The starting design is an 88-residue minibinder, a small helical protein that lays its first helix across one face of the target and brings parts of its second helix alongside. The target is a SnoaL-like domain-containing protein from Chlamydomonadales, and the sequence shown may be one domain of it. Every structure and every outcome here comes from computation, so laboratory binding could differ from what the models predict.

Target sequence: MESARKLAEDWVAAWNARDLDAVMSHYSPEVVFESPRVAAAFHATGGQVGSPDGVLRGLGALRQYFAQGISALPGLRLELQQVLEGPPGGWYGVQYTRETGAMVLETLRLAAAAGQAAAGEVAAAGQAEGDESGGSRSGGAGVQGRQLIVEARVFYEQVC

Starting design: MDRDRDRAARAAFLDEVLFLVAIAGVAAGGLDSREARRAARERVERELSELFERFLRQQPDWTDEERREFVREVLSRLEIRDNRAKLR

Structure prediction before any mutation:
């Protein structure tokens, strides 16, 4: 819970700074992002923004969408309200308000960074884990506990 | 009418309308023909009209005056040049 709240605080701060690189640093290369606004943008722009099913996959598509949103919304501002613990499997809810007064919930699934998993040291975790871990028990050295968003869904107050 | 539930629904709707107008404007900025820009404007107008219809249908307790006042408020905040939306 405490690490998820830290992530949410940093994520909101990144959006409010309009720092796209900092925003994107929270996402996994394998991210699946879903929002009704992605689908709505697709239809309103004739396919130039978003996707028809409201789903964006991978950092490239997500970064482009976020860049377009930052460019389009100079008043964009988020105020974090709370972080909710979700079901097992790394699920959390991040609830915030927008500058428009809209209440937004993003459900996020957090998982260890792909680079940690791809190090090949996972099978030898007892050998390589001790590098920098203050927690010393998992994760992979020095990058233990680095959590990335692998799934995200956005919900707005009103009819679905 | 200004209940907490109504306020939240109005805010979410305004946020969506502002987003769609803004993102469509950015997308249209990349178009270089008059015909393409006209088609983009018509598409946005159609999508906004459908959005307004759906939202207002979900507010059965509103009077016709309340509906008109809300539409005017949203349009004034958007500075939409073409006010030929079906709500007029």
């Amino acid at each position: 819970m405490e690490s998820a709240r830290k992530l949410a605080e940093d994520w909101v701060a990144a959006w409010n700074a309009r720092d796209l690189d900092a925003v994107m640093s929270h996402y996994s290369p394998e991210v699946v992002f879903e929002s009704p606004r992605v689908a709505a943008a697709f239809h309103a722009t004739g396919g130039q923004v978003g996707s028809p099913d409201g789903v964006l996959r991978g950092l490239g598509a997500l970064r482009q969408y976020f860049a377009q949103g930052i460019s389009a919304l100079p008043g964009l501002r988020l105020e974090l309200q709370q972080v909710l613990e979700g079901p097992p499997g790394g699920w959390y809810g991040v609830q915030y308000t927008r500058e428009t007064g809209a209440m937004v919930l993003e459900t996020l699934r957090l998982a260890a960074a792909a680079g940690q998993a791809a190090a090949g040291e996972v099978a030898a975790a007892g050998q390589a884990e001790g590098d920098e871990s203050g927690g010393s028990r998992s994760g992979g050295a020095g990058v233990q506990g680095r959590q990335l968003i692998v799934e995200a869904r956005v919900f707005y107050e009103q009819v679905c | 009418m200004d209940r907490d539930r109504d306020r939240a629904a109005r805010a979410a709707f305004l946020d969506e309308v502002l987003f769609l107008v803004a993102i469509a404007g950015v997308a249209a900025g990349g178009l270089d023909s008059r015909e393409a820009r006209r088609a983009a404007r018509e598409r946005v107008e159609r999508e906004l009209s459908e959005l307004f219809e759906r939202f207002l249908r979900q507010q059965p307790d509103w009077t016709d005056e309340e509906r008109r006042e809300f539409v005017r408020e949203v349009l004034s905040r958007l500075e939409i040049r073409d006010n030929r939306a079906k709500l007029r």

Helix 1 of the binder carries most of the interface. Near its start, Ala11 rests on the target's Gly101. Asp15 forms salt bridges with the target's Arg37 and Arg98 and a hydrogen bond to Thr100, although the target's Glu99, also negative, is close by. Glu16 lies against Arg37. Further along, Phe19 covers Arg37, Ala41 and Tyr65, Leu20 meets Ala40, and Ile23 sits among Ala41, Val49 and Gln68. Ala22 and Val26 both touch Ala72, while Ala27 fits against Thr45 and Gln48. From helix 2, Arg43 reaches Ala44 and Gly46, Glu47 lies along His43 and Ala44, and Gln58 touches Val159. This design is the first parent.

Trial 1 makes the mutation Arg88Gln, at the binder's C-terminal end. Arg88 has no steady contact with the target. The mutation is predicted to be neutral, and the parent stays. Gln88 has no steady contact either, which probably explains why losing the positive charge matters so little.

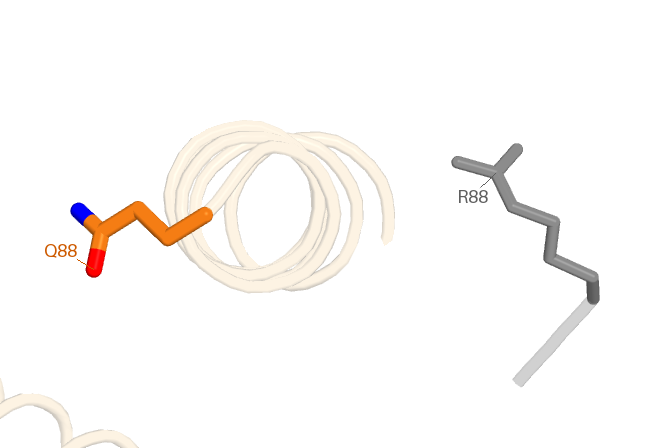
Close-up of Arg88Gln, with the old side chain gray and the new one orange; target residues are shown in blue, but none is close enough to be drawn. Each close-up shows one of several predicted models, with close polar atoms joined by dashes; only those that persist from model to model count as bonds in the text.

Trial 2 combines Phe13Ile/Glu16Asn/Leu18Arg, all in helix 1. Phe13 has no steady contact, Glu16 lies against the target's Arg37, and Leu18 only grazes Leu73 and Thr100. Together the mutations are predicted to be strongly deleterious, and the parent is kept. The model no longer places the binder with confidence, so no new contacts can be read. Removing a negative charge beside Arg37 may contribute, but the trial cannot separate the three changes.

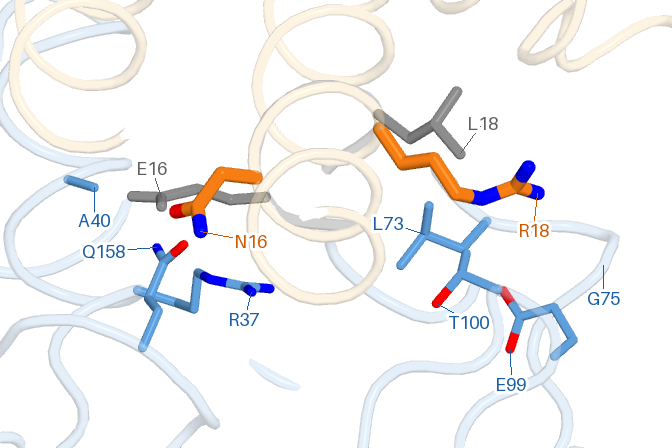
Close-up of Glu16Asn and Leu18Arg, with target residues including Arg37, Leu73, Glu99 and Thr100.

Trial 3 pairs Leu20Arg/Glu47His. In the parent, Leu20 rests on the target's Ala40 from helix 1, and Glu47 lies along His43 and Ala44 from helix 2. Predicted binding is greatly reduced, so the parent stays. Again the binder has no reliable placement. A plausible reason is that Arg20 puts a long, charged side chain where a nonpolar one had met an alanine, though the share due to His47 is unknown.

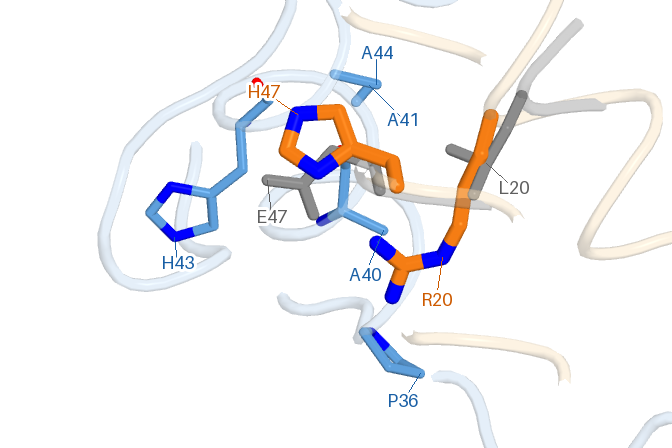
Close-up of Leu20Arg and Glu47His, with target residues including Ala40, His43 and Ala44.

Trial 4 brings together Glu16Gln/Ile23Leu/Glu47Asn. Glu16 touches the target's Arg37, Ile23 sits among Ala41, Val49 and Gln68, and Glu47 lies along His43 and Ala44. The combination is predicted to be strongly deleterious, and the parent does not change. The pose is too uncertain to show what the new side chains do. Each swap is modest in size, and the parent's contacts alone don't explain so large a drop.

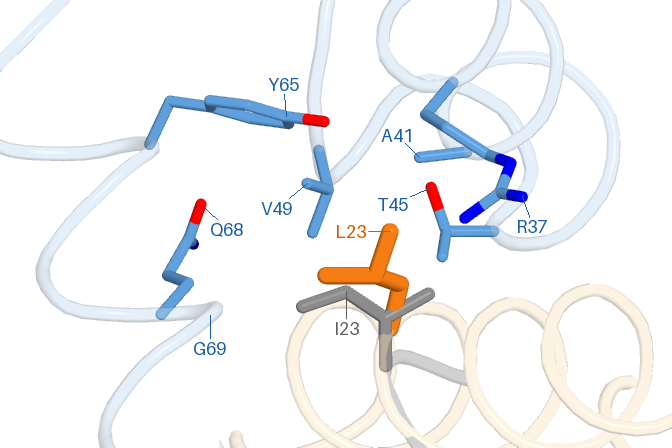
Close-up of Ile23Leu, with target residues including Ala41, Val49 and Gln68.

Trial 5 reverses a charge in helix 3 with Arg84Glu. Arg84 makes no steady contact with the target. Predicted binding is unchanged, and the parent remains in place. Glu84 has no steady contact either, although Ile23, elsewhere in the binder, loses its touch on Ala41. The small effect fits a side chain that lies away from the target in this pose.

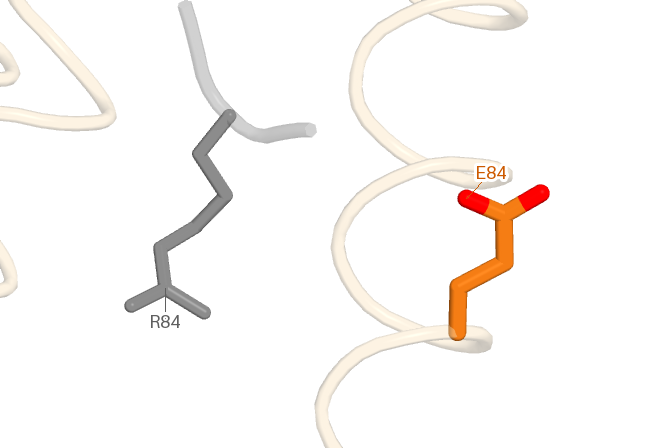
Close-up of Arg84Glu, with no target residue close enough to be drawn.

Trial 6 pairs Asp15Met/Arg43Thr. Asp15 holds the salt bridges with the target's Arg37 and Arg98 and the hydrogen bond to Thr100, while Arg43 covers Ala44 and Gly46. This pair is predicted to be strongly deleterious, and the parent holds. No dependable pose remains. Methionine has no charge with which to answer two arginines, which is a likely part of the loss, but Arg43Thr was not tested separately.

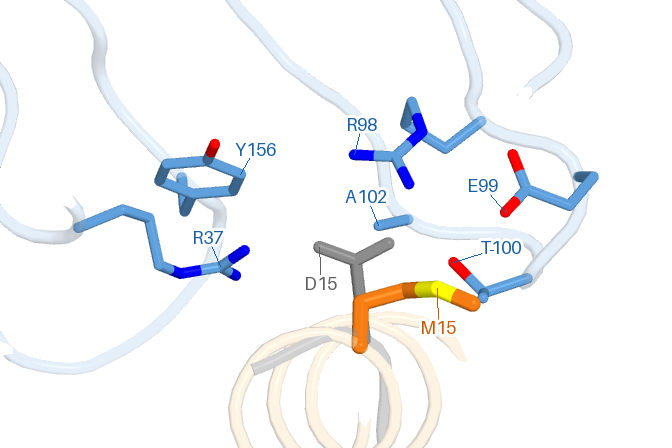
Close-up of Asp15Met, with target residues including Arg37, Arg98, Glu99 and Thr100.

Trial 7 tests Ala22Lys/Ile23Val/Leu31Ile. Ala22 touches the target's Ala72, Ile23 sits among Ala41, Val49 and Gln68, and Leu31, in the loop after helix 1, just reaches Gln48. Predicted binding falls far below the parent's, so the parent is retained. The binder's position is not confidently modelled. Lys22 is much larger than alanine and carries a charge, so it may fit poorly beside Ala72, but the other two changes could also matter.

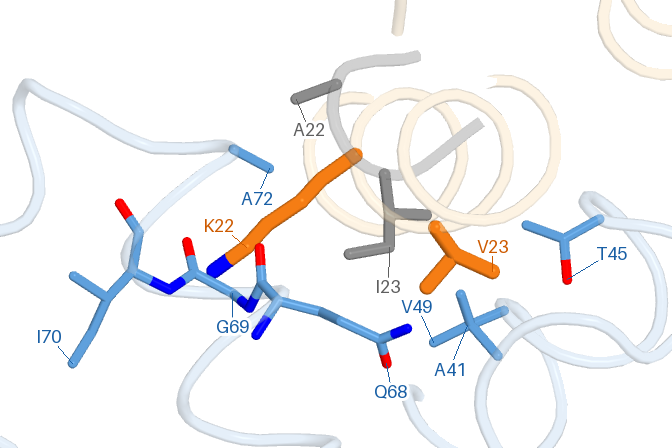
Close-up of Ala22Lys and Ile23Val, with target residues including Ala41, Val49, Gln68 and Ala72.

Trial 8 makes the single mutation Ala11Ile in helix 1. Ala11 rests on the target's Gly101. The mutation is predicted to be beneficial, and the design with Ile11 becomes the new parent. Ile11 covers both Gly101 and Ala102, and the neighboring Ala12 now touches Glu157. The likely reason is size: isoleucine offers more nonpolar surface than alanine to these two small residues.

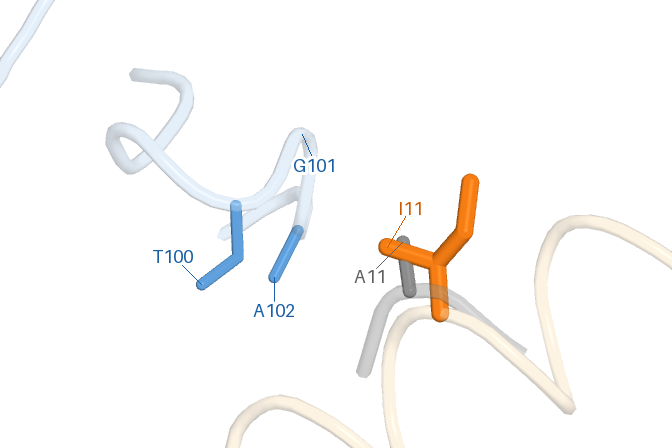
Close-up of Ala11Ile, with the target's Thr100, Gly101 and Ala102.

Trial 9 makes Arg81His in helix 3. The side chain of Arg81 forms a hydrogen bond to the backbone of the target's Ala72. The mutation is predicted to be neutral, and the parent carries on unchanged. His81 has no steady contact, so the hydrogen bond is lost without a visible penalty. It seems to contribute little to predicted binding.

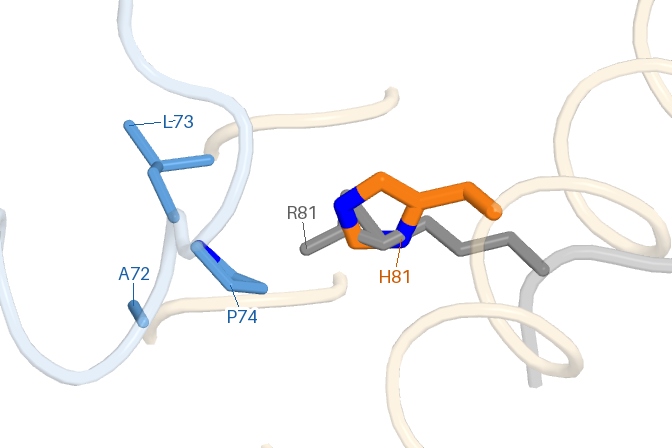
Close-up of Arg81His, with the target's Ala72, Leu73 and Pro74.

Trial 10 combines Ala8Arg/Arg81Gln/Ala85Arg. Ala8, in helix 1, touches the target's Glu157. Arg81 makes its hydrogen bond to the backbone of Ala72, and Ala85 has no steady contact. Predicted binding is improved, and all three mutations pass into the new parent. Arg8 forms a salt bridge with Glu157, Arg85 covers Ala72 and Pro74, and Gln81 only brushes Leu73. Asp15 also moves out of close range of Glu99. The opposite charges of Arg8 and Glu157 offer a plausible reason, but the gain belongs to the set.

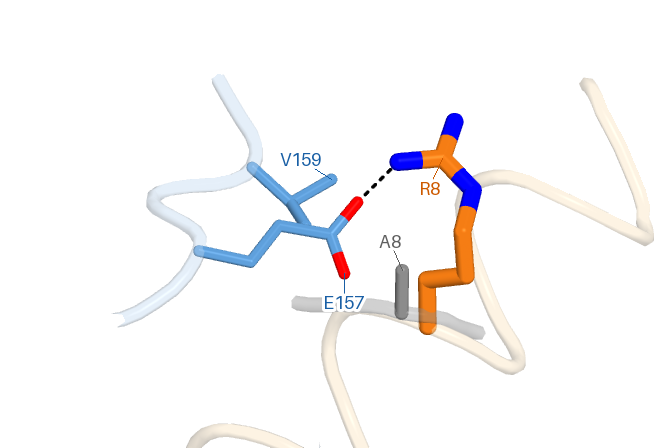
Close-up of Ala8Arg, with the target's Glu157 and Val159.

Trial 11 pairs Ala27Leu/Arg84Trp. Ala27 fits against the target's Thr45 and Gln48, and Arg84 lightly touches Pro74 and Gly75. The pair is predicted to be strongly deleterious, and the parent stays. The binder shifts: Leu27 ends up on Phe155, Trp84 finds no steady contact, and Asp15 loses its salt bridge with Arg98. Glu16 also comes away from Arg37, and Phe19 from Tyr65. Leucine may be too large for the space that Ala27 fills, though Trp84 may share the blame.

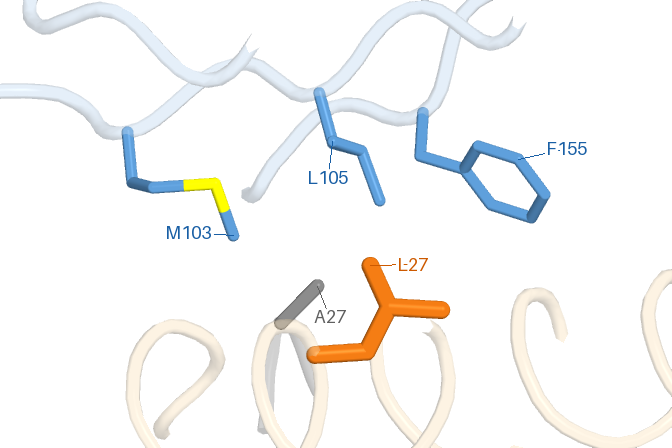
Close-up of Ala27Leu, with the target's Met103, Leu105 and Phe155.

Trial 12 makes Glu47Tyr in helix 2. In this parent, Glu47 makes only light contact with the target's His43 and Ala44. Predicted binding is unchanged, and the parent is not replaced. Tyr47 lies more fully against the same two residues, but Ile23 loses its contact with Ala41. The local gain and the loss elsewhere may offset each other.

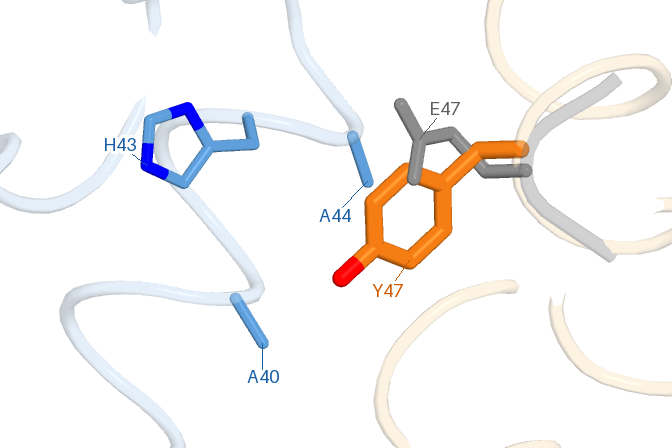
Close-up of Glu47Tyr, with the target's Ala40, His43 and Ala44.

Trial 13 pairs Ala22Gly/Arg84Glu. Ala22 touches the target's Ala72 and Leu73, and Arg84 grazes Pro74 and Gly75. The pair is predicted to be beneficial, and both mutations enter the new parent. Gly22 barely meets Ala72, while Glu84 rests on Pro74. Elsewhere, Arg8 gains a hydrogen bond to the backbone of Gly101 and Phe13 reaches Val159, but Glu16 loses its firm contact with Arg37 and Asp15 is again close to Glu99. These mixed contacts don't settle which mutation helps, or why.

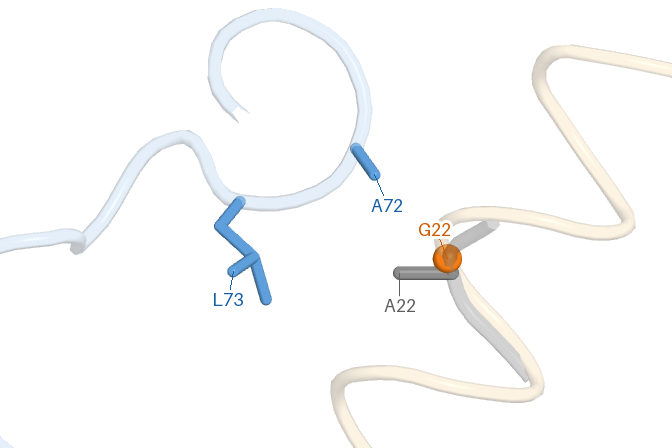
Close-up of Ala22Gly, with the target's Ala72 and Leu73.

Trial 14 returns to Glu47Tyr, now in the new parent. Glu47 again touches the target's His43 and Ala44 only lightly. The mutation is predicted to be neutral here too, and the parent stands. Tyr47 covers His43 and Ala44, and Glu16 regains Arg37. In exchange, Phe13 leaves Val159 and Arg43 loses its hydrogen bond to the backbone of His43. As before, better local contact may be balanced by losses nearby.

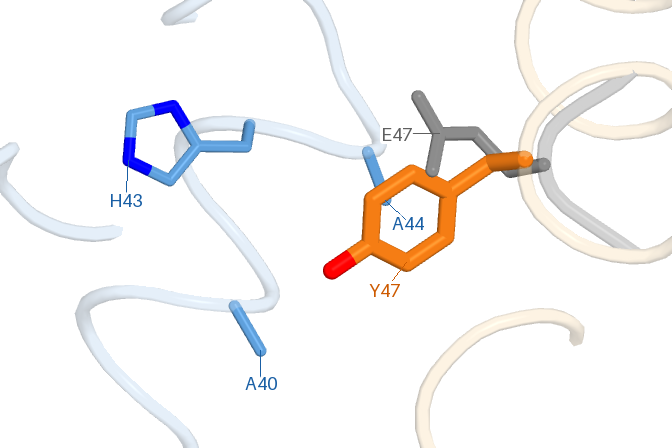
Close-up of Glu47Tyr in the newer parent, with the target's Ala40, His43 and Ala44.

Trial 15 makes Glu84Trp in helix 3. Glu84 rests on the target's Pro74. Predicted binding is reduced, and Glu84 is kept. Trp84 has no steady contact. Asn83 gains hydrogen bonds to the backbone of Ser71 and Ala72, but Gln81 loses Pro74, Arg85 loses Ser71, and Arg43 loses its hydrogen bond to the backbone of His43. The bulky tryptophan probably doesn't fit against the target here and disturbs its neighbors.

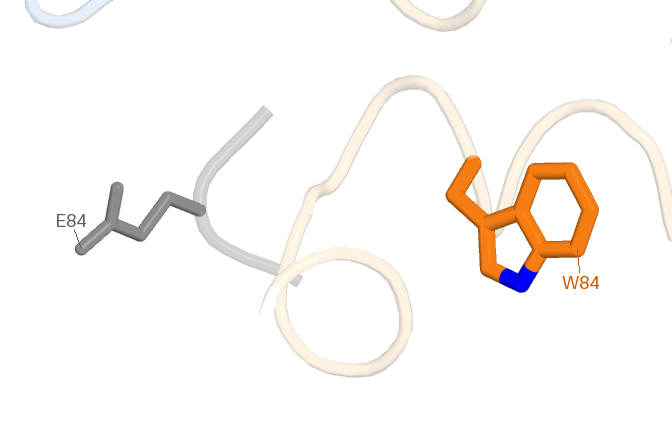
Close-up of Glu84Trp, with no target residue close enough to be drawn.

Trial 16 makes Arg43His in helix 2. The side chain of Arg43 forms a hydrogen bond to the backbone of the target's His43 and covers Ala44, Thr45 and Gly46. The outcome is predicted to be neutral, so Arg43 remains in the parent. The binder's His43 keeps the hydrogen bond and the contact with Ala44, but not those with Thr45 and Gly46. Keeping a polar side chain that can still make the hydrogen bond may be enough.

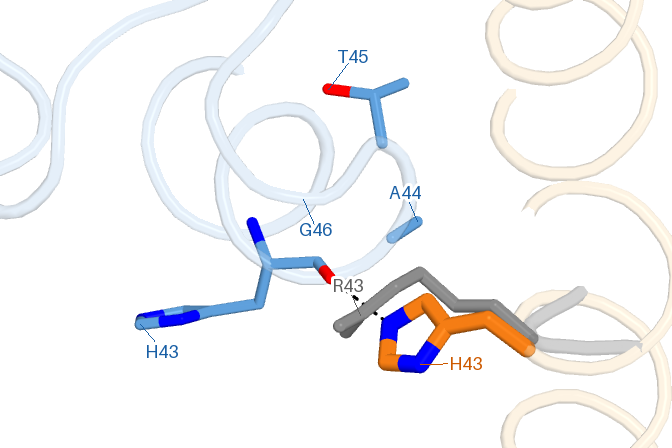
Close-up of Arg43His, with the target's His43, Ala44, Thr45 and Gly46.

Trial 17 combines Glu16Trp/Arg43Leu/Glu47Thr. Glu16 lightly touches the target's Arg37, Arg43 has the hydrogen bond and contacts just described, and Glu47 grazes His43 and Ala44. Together they are predicted to be strongly deleterious, leaving the parent as it was. The pose can't be trusted, so the new contacts are unknown. Leucine's side chain can't form the hydrogen bond that Arg43 makes, which may contribute, but Trp16 and Thr47 are equally open to suspicion.

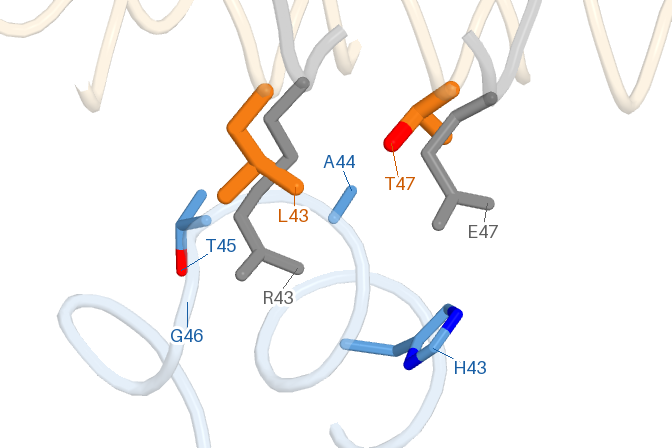
Close-up of Arg43Leu and Glu47Thr, with the target's His43, Ala44, Thr45 and Gly46.

Trial 18 combines Phe13Met/Leu20Tyr/Val26Ala in helix 1. Phe13 touches the target's Val159, Leu20 meets Ala40, and Val26 covers Gln68, Ser71 and Ala72. The set is predicted to be deleterious, and the parent is unchanged. Met13 only grazes Val159, Tyr20 moves to Ala44, and Ala26 no longer reaches Gln68. Ile23 gains Thr45 and Ala24 gains Ala44, while Arg43 loses Thr45 and Arg85 loses Ser71. Less nonpolar surface at positions 13 and 26 is a likely factor, but the three effects can't be separated.

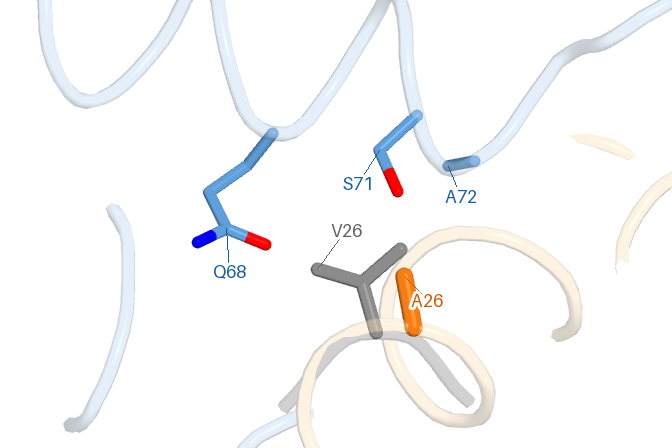
Close-up of Val26Ala, with the target's Gln68, Ser71 and Ala72.

The best design overall is therefore the parent set in trial 13. It carries Ala8Arg/Ala11Ile/Ala22Gly/Arg81Gln/Arg84Glu/Ala85Arg relative to the starting design, and its predicted binding is greatly improved over that start.

Final design: MDRDRDRRARIAFLDEVLFLVGIAGVAAGGLDSREARRAARERVERELSELFERFLRQQPDWTDEERREFVREVLSRLEIQDNERKLR

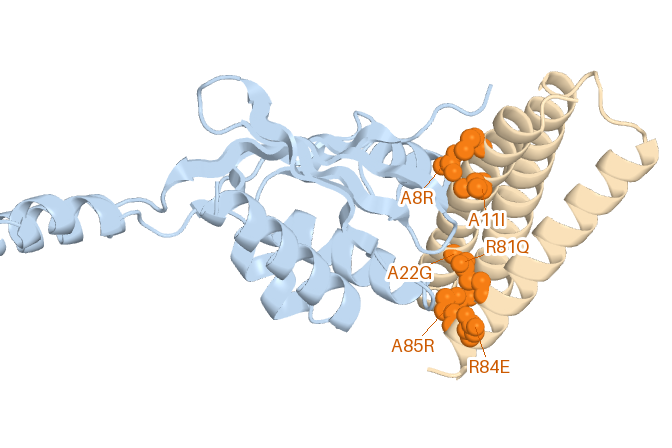
The whole final complex, with the target pale blue, the binder pale orange and the side chains that differ from the start shown as orange spheres.

The predictions favor a binder whose first helix does most of the work. At its start, position 8 suits a long, positive side chain that can pair with the target's Glu157, although Arg8 was tested only alongside other changes. Position 11 has the clearest lesson: a larger nonpolar side chain is favored over alanine against Gly101 and Ala102. Position 15 appears to need a negative charge between Arg37 and Arg98. Its one replacement, methionine, failed together with a change at position 43.

Along the middle of the helix, Phe19, Leu20, Ile23 and Val26 supply the nonpolar surface that meets Ala40, Ala41, Val49, Tyr65 and Ala72. Every set that altered position 20, 23 or 26 lost predicted binding, so these are best left alone, though none was changed singly. The same caution covers Phe13 and Glu16. Small residues look right at 22 and 27: glycine at 22 was part of a gain, while lysine there and leucine at 27 were each part of a large loss.

The other two helices allow more freedom. Position 43 accepts arginine or histidine, both able to form a hydrogen bond to the backbone of the target's His43, whereas threonine and leucine appeared only in failed sets. Position 47 tolerates tyrosine but gains nothing from it. In helix 3, Arg85 covers Ala72 and Pro74 in the best design, position 81 can lose its hydrogen bond at no clear cost, and position 84 accepts arginine or glutamate but not tryptophan. Above all, the predictions advise against placing charge or bulk where helix 1 lies close to the target's alanines, and against removing the charge at Asp15.